Designing a minibinder against Cas2

The target is the bacterial CRISPR-associated endoribonuclease Cas2.

Target sequence: MRLIVFFDLPVVKKRDRQEYQKFRRFLINDGYNMIQFSVYSRICNGIDGVNKHIARLNNNLPPRGSVRFLQVTEKQYSEMKFLVGSQKPQEKIIKATQLSIF

Starting binder sequence: MKYVTYKDMIEILEDMEKEAKNPEVKKAVKEAIKLTKDEQKNSGNDDPSGSVLLAVFAAISFAFRERRQ

Predicted complex (target, then binder):
């Protein structure tokens, strides 16, 4: 199973940028990999693994902004990675918005 | 914690639509909502496909990137 974390953090003030980088560093050090801008994933070992990483997230939240997370199956995650490696026009991602290549 | 459902995705996207100030972001989020609702209806269950998840996360990432610029 995979935990997906995505966040919308302010970056206007210097302190905001520092907190942004601190949170990114926490995610990387806690074993997350970037899927897309501000969207990170980590493999978790069962429900105990998921709960452990959620607890660490809650203890390391930045002071401003939003942080959200979802749990996905390995099948769902594998399907996501396959689509990144090939463009499928008929599975069209919102037309104006496929701006990043993994 | 449970696995993500179409309902969970729609709730997240609707919150993002309410919070979005950039009209192009609002449009992209609305299109993601429509896509997600259409797929939910067509699939007849609550388990999103990986292709829908990717499309939704791409819209989310775009919205967050545009906010920073």
């Amino acid at each position: 199973m995979r935990l997906i974390v995505f966040f919308d953090l302010p970056v206007v003030k210097k302190r905001d940028r520092q907190e942004y980088q601190k949170f990114r560093r926490f995610l990387i050090n806690d074993g997350y990999n970037m899927i897309q801008f501000s969207v990170y994933s980590r493999i978790c070992n069962g429900i105990d693994g998921v709960n452990k990483h959620i607890a660490r997230l809650n203890n390391n939240l930045p002071p401003r902004g939003s942080v959200r997370f979802l749990q996905v199956t390995e099948k769902q995650y594998s399907e996501m990675k396959f689509l990144v490696g090939s463009q499928k026009p008929q599975e069209k991602i919102i037309k104006a918005t496929q701006l990043s290549i993994f | 914690m449970k696995y993500v459902t179409y309902k969970d995705m729609i709730e997240i996207l609707e919150d993002m639509e309410k919070e979005a100030k950039n009209p192009e972001v609002k449009k992209a989020v609305k299109e993601a909502i429509k896509l997600t609702k259409d797929e939910q209806k067509n699939s007849g269950n609550d388990d999103p496909s990986g292709s829908v998840l990717l499309a939704v996360f791409a819209a989310i990432s775009f919205a967050f990137r545009e906010r920073r610029q």

Every structure and outcome here is a computed view of the interface, with nothing measured in a laboratory.

With the starting binder as the template, what does L53M/F57G do?

Result: The variant ranks far lower, and no reliable binding arrangement is found. In the template, these residues of binder helix 3 lie against the target, L53 on Q76 and M80, and F57 on I4, V39, L70 and M80. Glycine probably leaves a hollow over this hydrophobic patch and loosens the helix, although the methionine may share the blame.

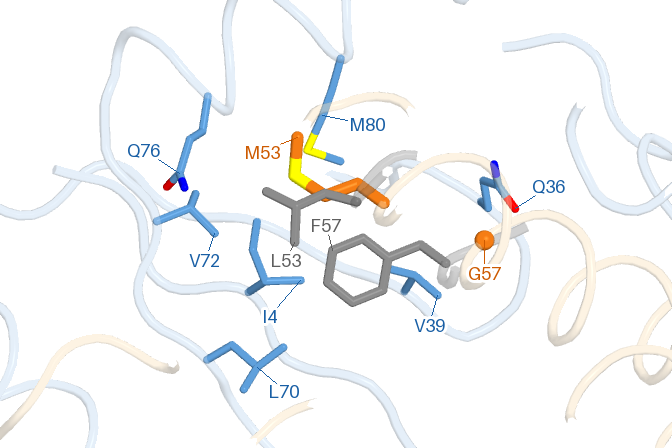
L53M/F57G laid onto the template's pose near target I4, V39, L70, Q76 and M80, with old side chains gray, new ones orange and target residues blue. These views use one predicted model apiece and draw its polar contacts as dashes; the description keeps to bonds found in a majority of the models.

How does G50P/I60V compare with the same template?

Result: The pair is computed to be highly unfavorable, leaving the binder's placement uncertain. The backbone of binder G50 had hydrogen-bonded to target E79, and binder I60 had rested on target F6. Proline has no amide hydrogen to donate and valine has a shorter reach, so either contact could suffer.

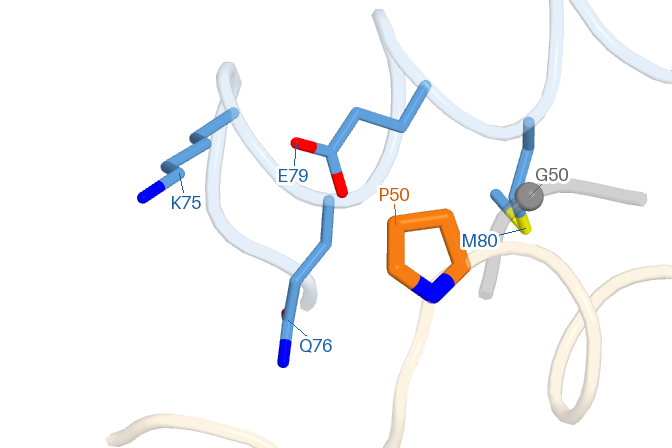
G50P beside target K75, Q76, E79 and M80.

What happens when K2G removes a side chain from the binder's N-terminal loop?

Result: The ranking is essentially unchanged, and the template stays. Lysine and glycine both only graze target Q71, suggesting that the lysine contributes little to the interface.

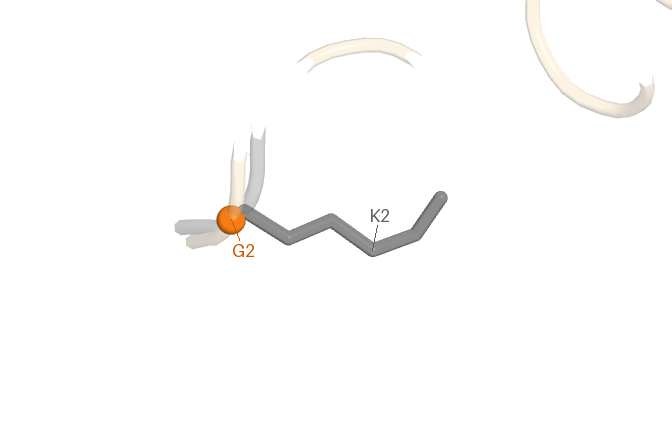
K2G, with no target residue close enough to draw.

And what about K2A at that position?

Result: Predicted affinity is about the same, so the lysine is kept. Alanine makes the same marginal contact with target Q71. Neither a positive charge nor a long side chain appears necessary here.

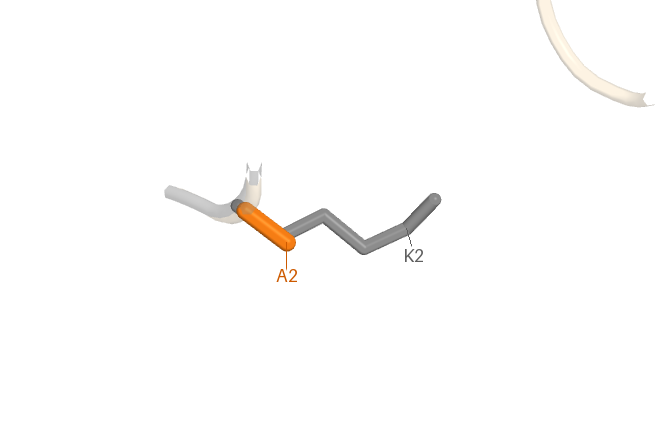
K2A, with no target residue within drawing range.

What follows from lengthening two acidic side chains with D15E/D47E?

Result: The modelled interaction gets stronger, and this variant becomes the template. In binder helix 1, D15 had hardly reached target R68, whereas E15 forms a salt bridge with it. In a binder loop, D47 had no stable partner, whereas E47 lies against target Q76. An extra methylene seems to bring each within range, though their separate contributions are unknown.

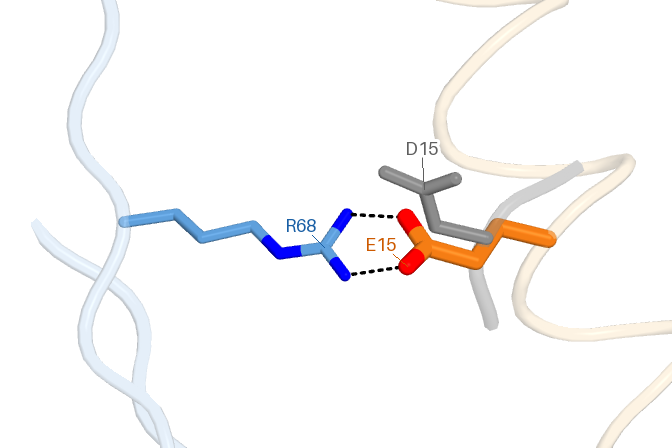
D15E beside target R68.

Starting from this template, how does Y3L/L53I fare?

Result: It ranks much lower, with no dependable model of the complex. Binder Y3 had covered target M1, Q71, V72 and T73, while binder L53 had met target Q76 and M80. Isoleucine branches closer to the backbone than leucine and might fit poorly in helix 3, but its effect cannot be separated from the tyrosine's replacement.

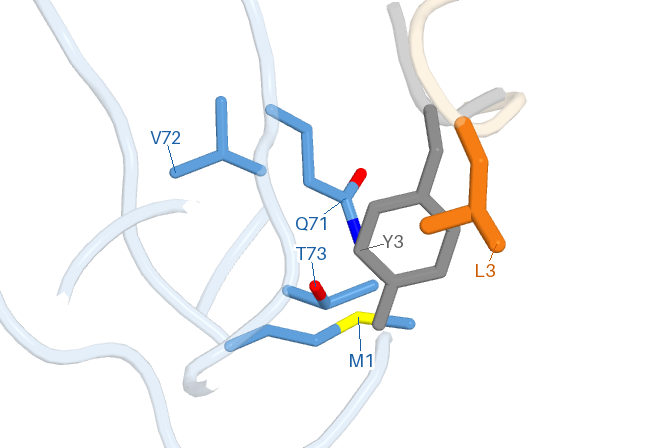
Y3L beside target M1, Q71, V72 and T73.

What does a negative charge in binder helix 3, introduced by A55D, do?

Result: The variant is predicted to bind more weakly and is set aside. Neither residue at position 55 has a lasting target contact. Elsewhere, binder L54 gains target M80, but binder S61, F64 and R67 lose their packing against target Q36, S38 and D8, respectively. Aspartate suits helices less well than alanine, so it may act indirectly by disturbing this one.

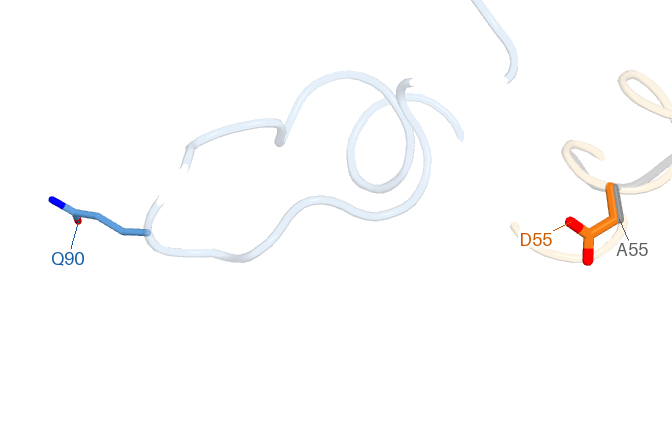
A55D near target Q90.

How does the binder respond to the arginines of M9R/A58R?

Result: Predicted affinity is much lower, and the binder's position becomes unreliable. Binder M9 had only brushed target L70, and binder A58 had only brushed target Q36 and T97. Light contact need not mean spare room: a long, charged side chain could crowd the interface or the binder's own core at either site.

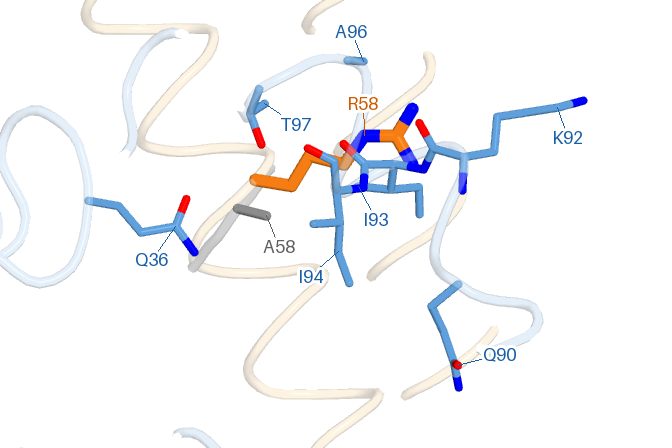
A58R laid onto the template's pose among target Q36, I93, A96 and T97.

What is the effect of M1N/R68H, which alters both ends of the binder?

Result: The modelled interaction gets far weaker. Binder M1 had nestled among target L3, I54, F69, L70 and Q71, but the small, polar asparagine merely skims the target's own M1. Binder H68 keeps the arginine's contacts with target V11 and F37 and hydrogen-bonds to the backbone of L9, yet loses both packing and a hydrogen bond with Y20. Either end could account for the decline.

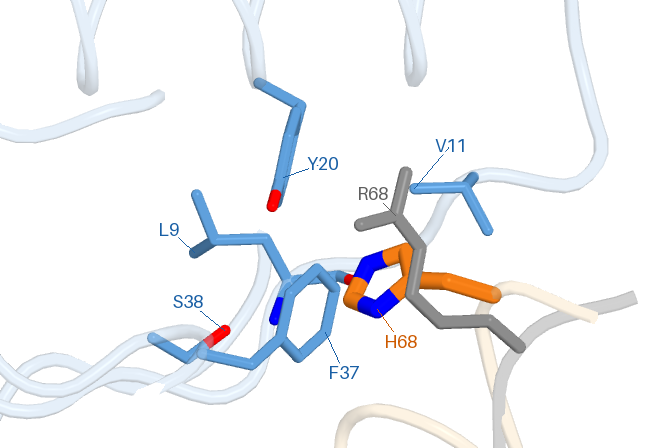
Binder R68H beside target L9, V11, Y20 and F37.

Where does E15Y/S61I rank against the template?

Result: It ranks far lower, and no trustworthy complex emerges. Binder E15 had supplied the salt bridge to target R68, and binder S61 had touched target Q36 while hydrogen-bonding to the backbone of F37. Tyrosine lacks the charge and isoleucine lacks the hydroxyl, so the pair plausibly gives up polar interactions in both helices.

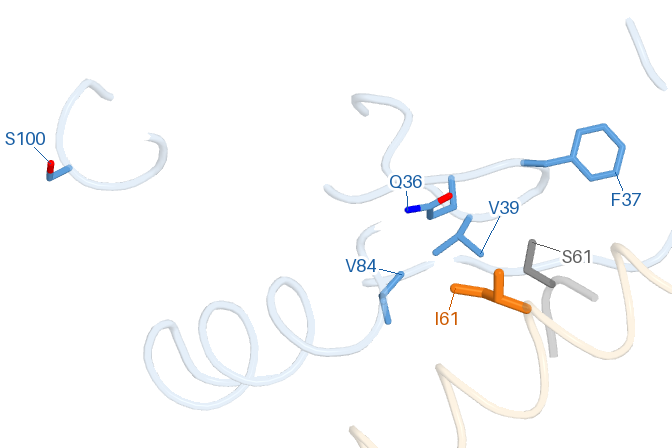
S61I beside target Q36, F37 and V39.

What comes of the hydrophobic substitutions K2L/L35F?

Result: The combination is computed to be unfavorable. Binder L2 picks up target I47, but neighbouring binder M1 loses target F69, L70 and Q71, which suggests that the N-terminus shifts. Position 35, in binder helix 2, has no steady target partner with either side chain, so any effect there is probably indirect.

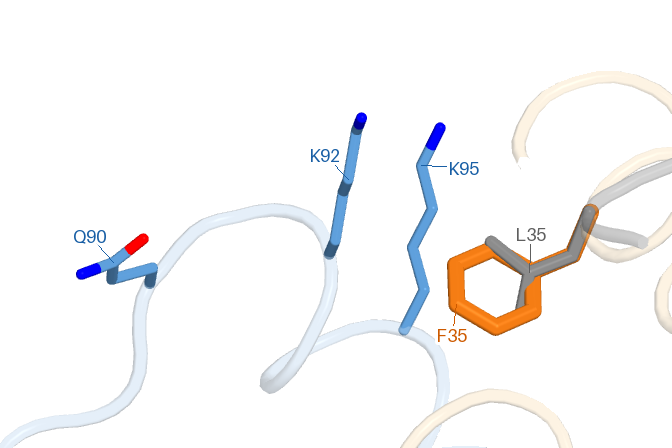
L35F near target Q90, K92 and K95.

How do the aliphatic replacements I12L/F57I perform?

Result: Predicted affinity is lower. Binder L12 keeps target F6 but trades L70 for R68. Binder I57 keeps target V39 and M80 and adds Q36, while giving up I4, F6 and L70. Binder L54 gains target M80, but binder V4 loses its backbone hydrogen bond with target Q71, and binder Y3 and F64 each lose some packing. The new shapes may seat the binder less well on the target's strands.

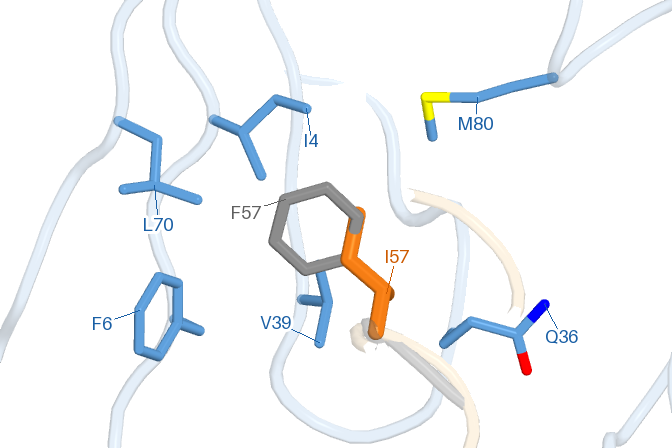
F57I among target I4, F6, Q36, V39, L70 and M80.

What happens when F64L replaces a ring in binder helix 3?

Result: The change is computed to be roughly neutral and is not carried forward. Leucine retains target F7, D8 and S38 but loses F6 and F37. Binder M16 now reaches target F6, which may compensate, and binder M1 moves from target F69 and L70 to I47 and V50. An aromatic ring seems optional at position 64.

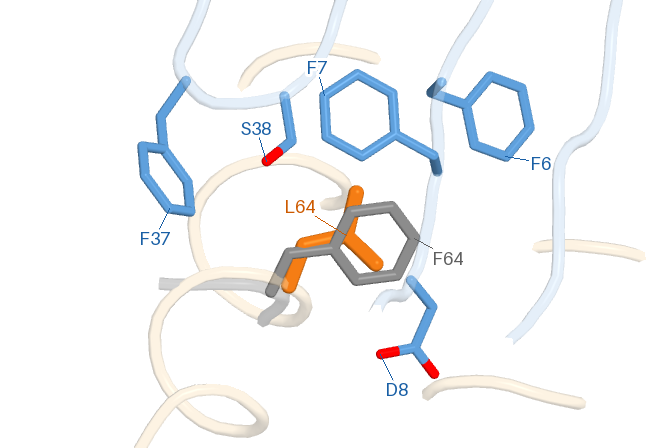
F64L beside target F6, F7, D8, F37 and S38.

How does V4M/S61V compare with the template?

Result: The modelled interaction gets much weaker, with no credible docking arrangement. Binder V4 had leaned on target L70 and paired its backbone with Q71, an extended geometry that suits valine. Binder S61 again loses its hydroxyl to a branched hydrophobic group. This points to a preference for serine beside the backbone of target F37, although neither replacement of S61 is tested alone.

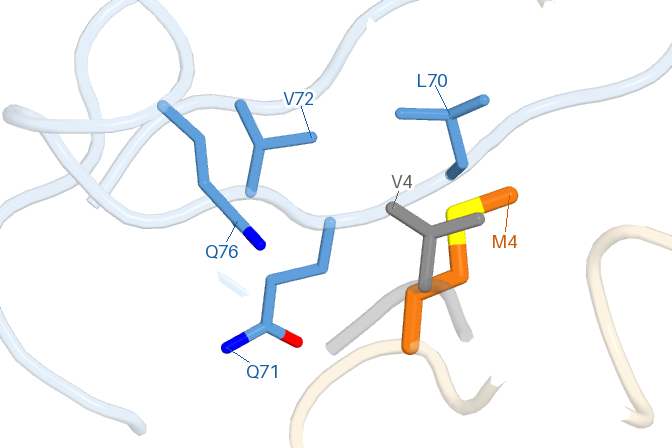
V4M beside target L70, Q71, V72 and Q76.

What do the added polar groups of S49D/F57Y do?

Result: The variant is predicted to bind far more weakly, and its pose cannot be trusted. Binder S49 had only just touched target E79, which could repel an aspartate. Binder F57 had faced target I4, F6, V39, L70 and M80, hydrophobic surroundings with little to offer a tyrosine hydroxyl. Either mismatch could be responsible.

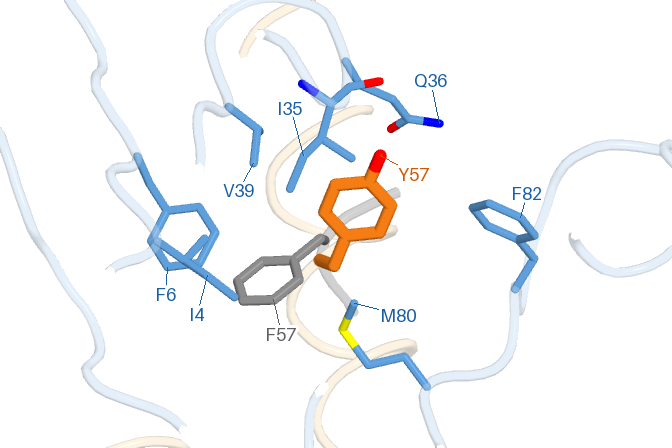
F57Y among target I4, F6, V39, M80 and F82.

What is the effect of R65L alone, late in binder helix 3?

Result: It ranks lower, and the arginine stays. Both side chains lie against target F37, so the contacts do not explain the difference. One possibility is that leucine covers the aromatic ring less well than arginine's long chain and flat tip.

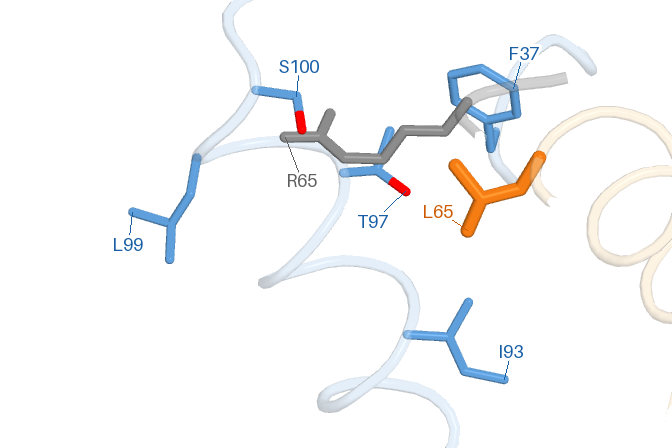
R65L near target F37, I93, T97 and L99.

What happens with L54Q/F57L, on adjacent turns of that helix?

Result: Predicted affinity is higher, and the template takes on both substitutions. Binder L54 had touched target L83 and V84, whereas Q54 lies along M80, K81 and F82 and hydrogen-bonds to the backbone of K81. Binder L57 keeps only I4 and M80 of the phenylalanine's partners, while binder L53 loses target Q76 and binder F64 loses target S38. The new hydrogen bond may outweigh the lost packing, or the smaller leucine may let the helix settle, but neither substitution is isolated.

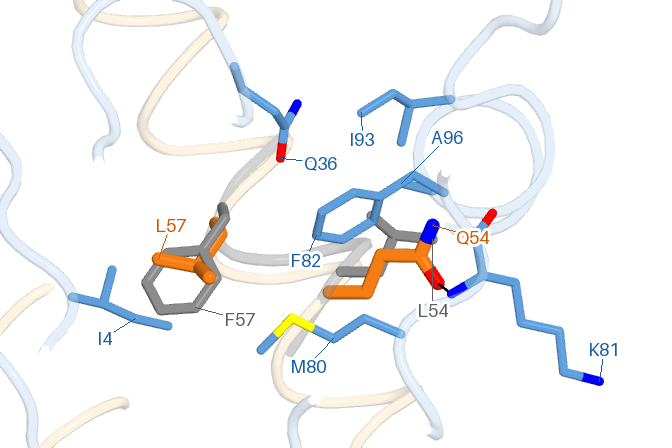
L54Q/F57L beside target I4, M80, K81 and F82.

On the updated template, how does R65W fare?

Result: The substitution is computed to be favorable and is carried forward. Tryptophan meets target F37, as arginine did, and binder L53 regains target Q76. Since leucine ranked lower here on the earlier template, hydrophobicity alone is an unlikely explanation. A broad, flat group probably suits the phenylalanine ring better.

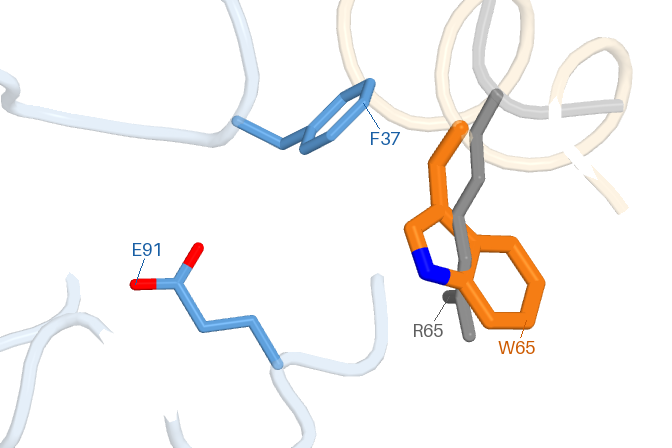
R65W near target F37 and E91.

What does Y3N do in the binder's N-terminal loop?

Result: The ranking holds about level, and the template keeps its tyrosine. Asparagine gives up the packing against target M1, Q71, V72 and T73 but hydrogen-bonds to Q71, apparently an even trade. The ring thus seems dispensable, at least in this template.

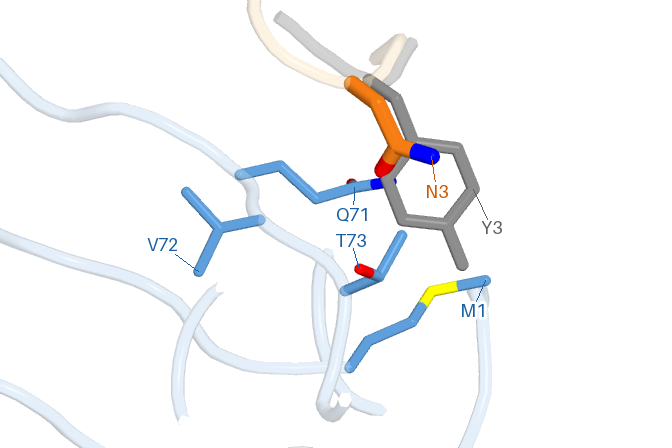
Y3N beside target M1, Q71, V72 and T73.

The best design overall carries D15E/D47E/L54Q/F57L/R65W. It ranks far higher than the starting binder, and its interface is predicted with confidence.

Final binder sequence: MKYVTYKDMIEILEEMEKEAKNPEVKKAVKEAIKLTKDEQKNSGNDEPSGSVLQAVLAAISFAFWERRQ

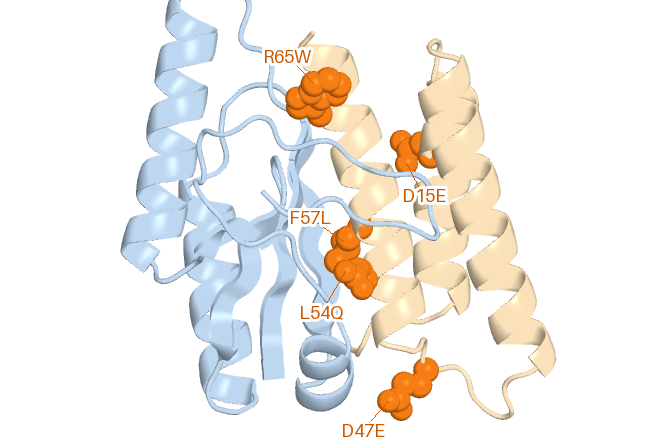
The whole final complex, with the target pale blue, the binder pale orange and side chains that differ from the start shown as orange spheres.

Against Cas2, the predictions favor a hydrophobic face on binder helix 3, with L53 and L57 against target M80, L57 also on I4, and I60 and F64 on F6, joined by I12 from helix 1. Leucine is tolerated at 64. At 65 they favor a broad, flat side chain against target F37, with tryptophan ahead of arginine and leucine behind. At the binder's N-terminus, the favored arrangement tucks hydrophobic M1 among target L3, I54 and F69 and pairs the backbone of V4 with target Q71. Position 2 accepts small residues, and position 3 accepts tyrosine or asparagine.

Around this core, the predictions favor polar groups with the reach to meet a partner: binder E15 for target R68, Q54 for the backbone of target K81, small S61 for the backbone of target F37, and R67 for target D8. The backbones of binder P48 and G50 bond to target Q76 and E79, and binder R68 rests against target V11, Y20 and F37.

The predictions argue most directly against aspartate at binder position 55 and leucine at 65. On the weaker evidence of paired substitutions, they also discourage glycine, isoleucine or tyrosine at 57, proline at 50, branched hydrophobic residues at 61, a small polar residue at 1, aspartate at 49, and arginine at 9 or 58.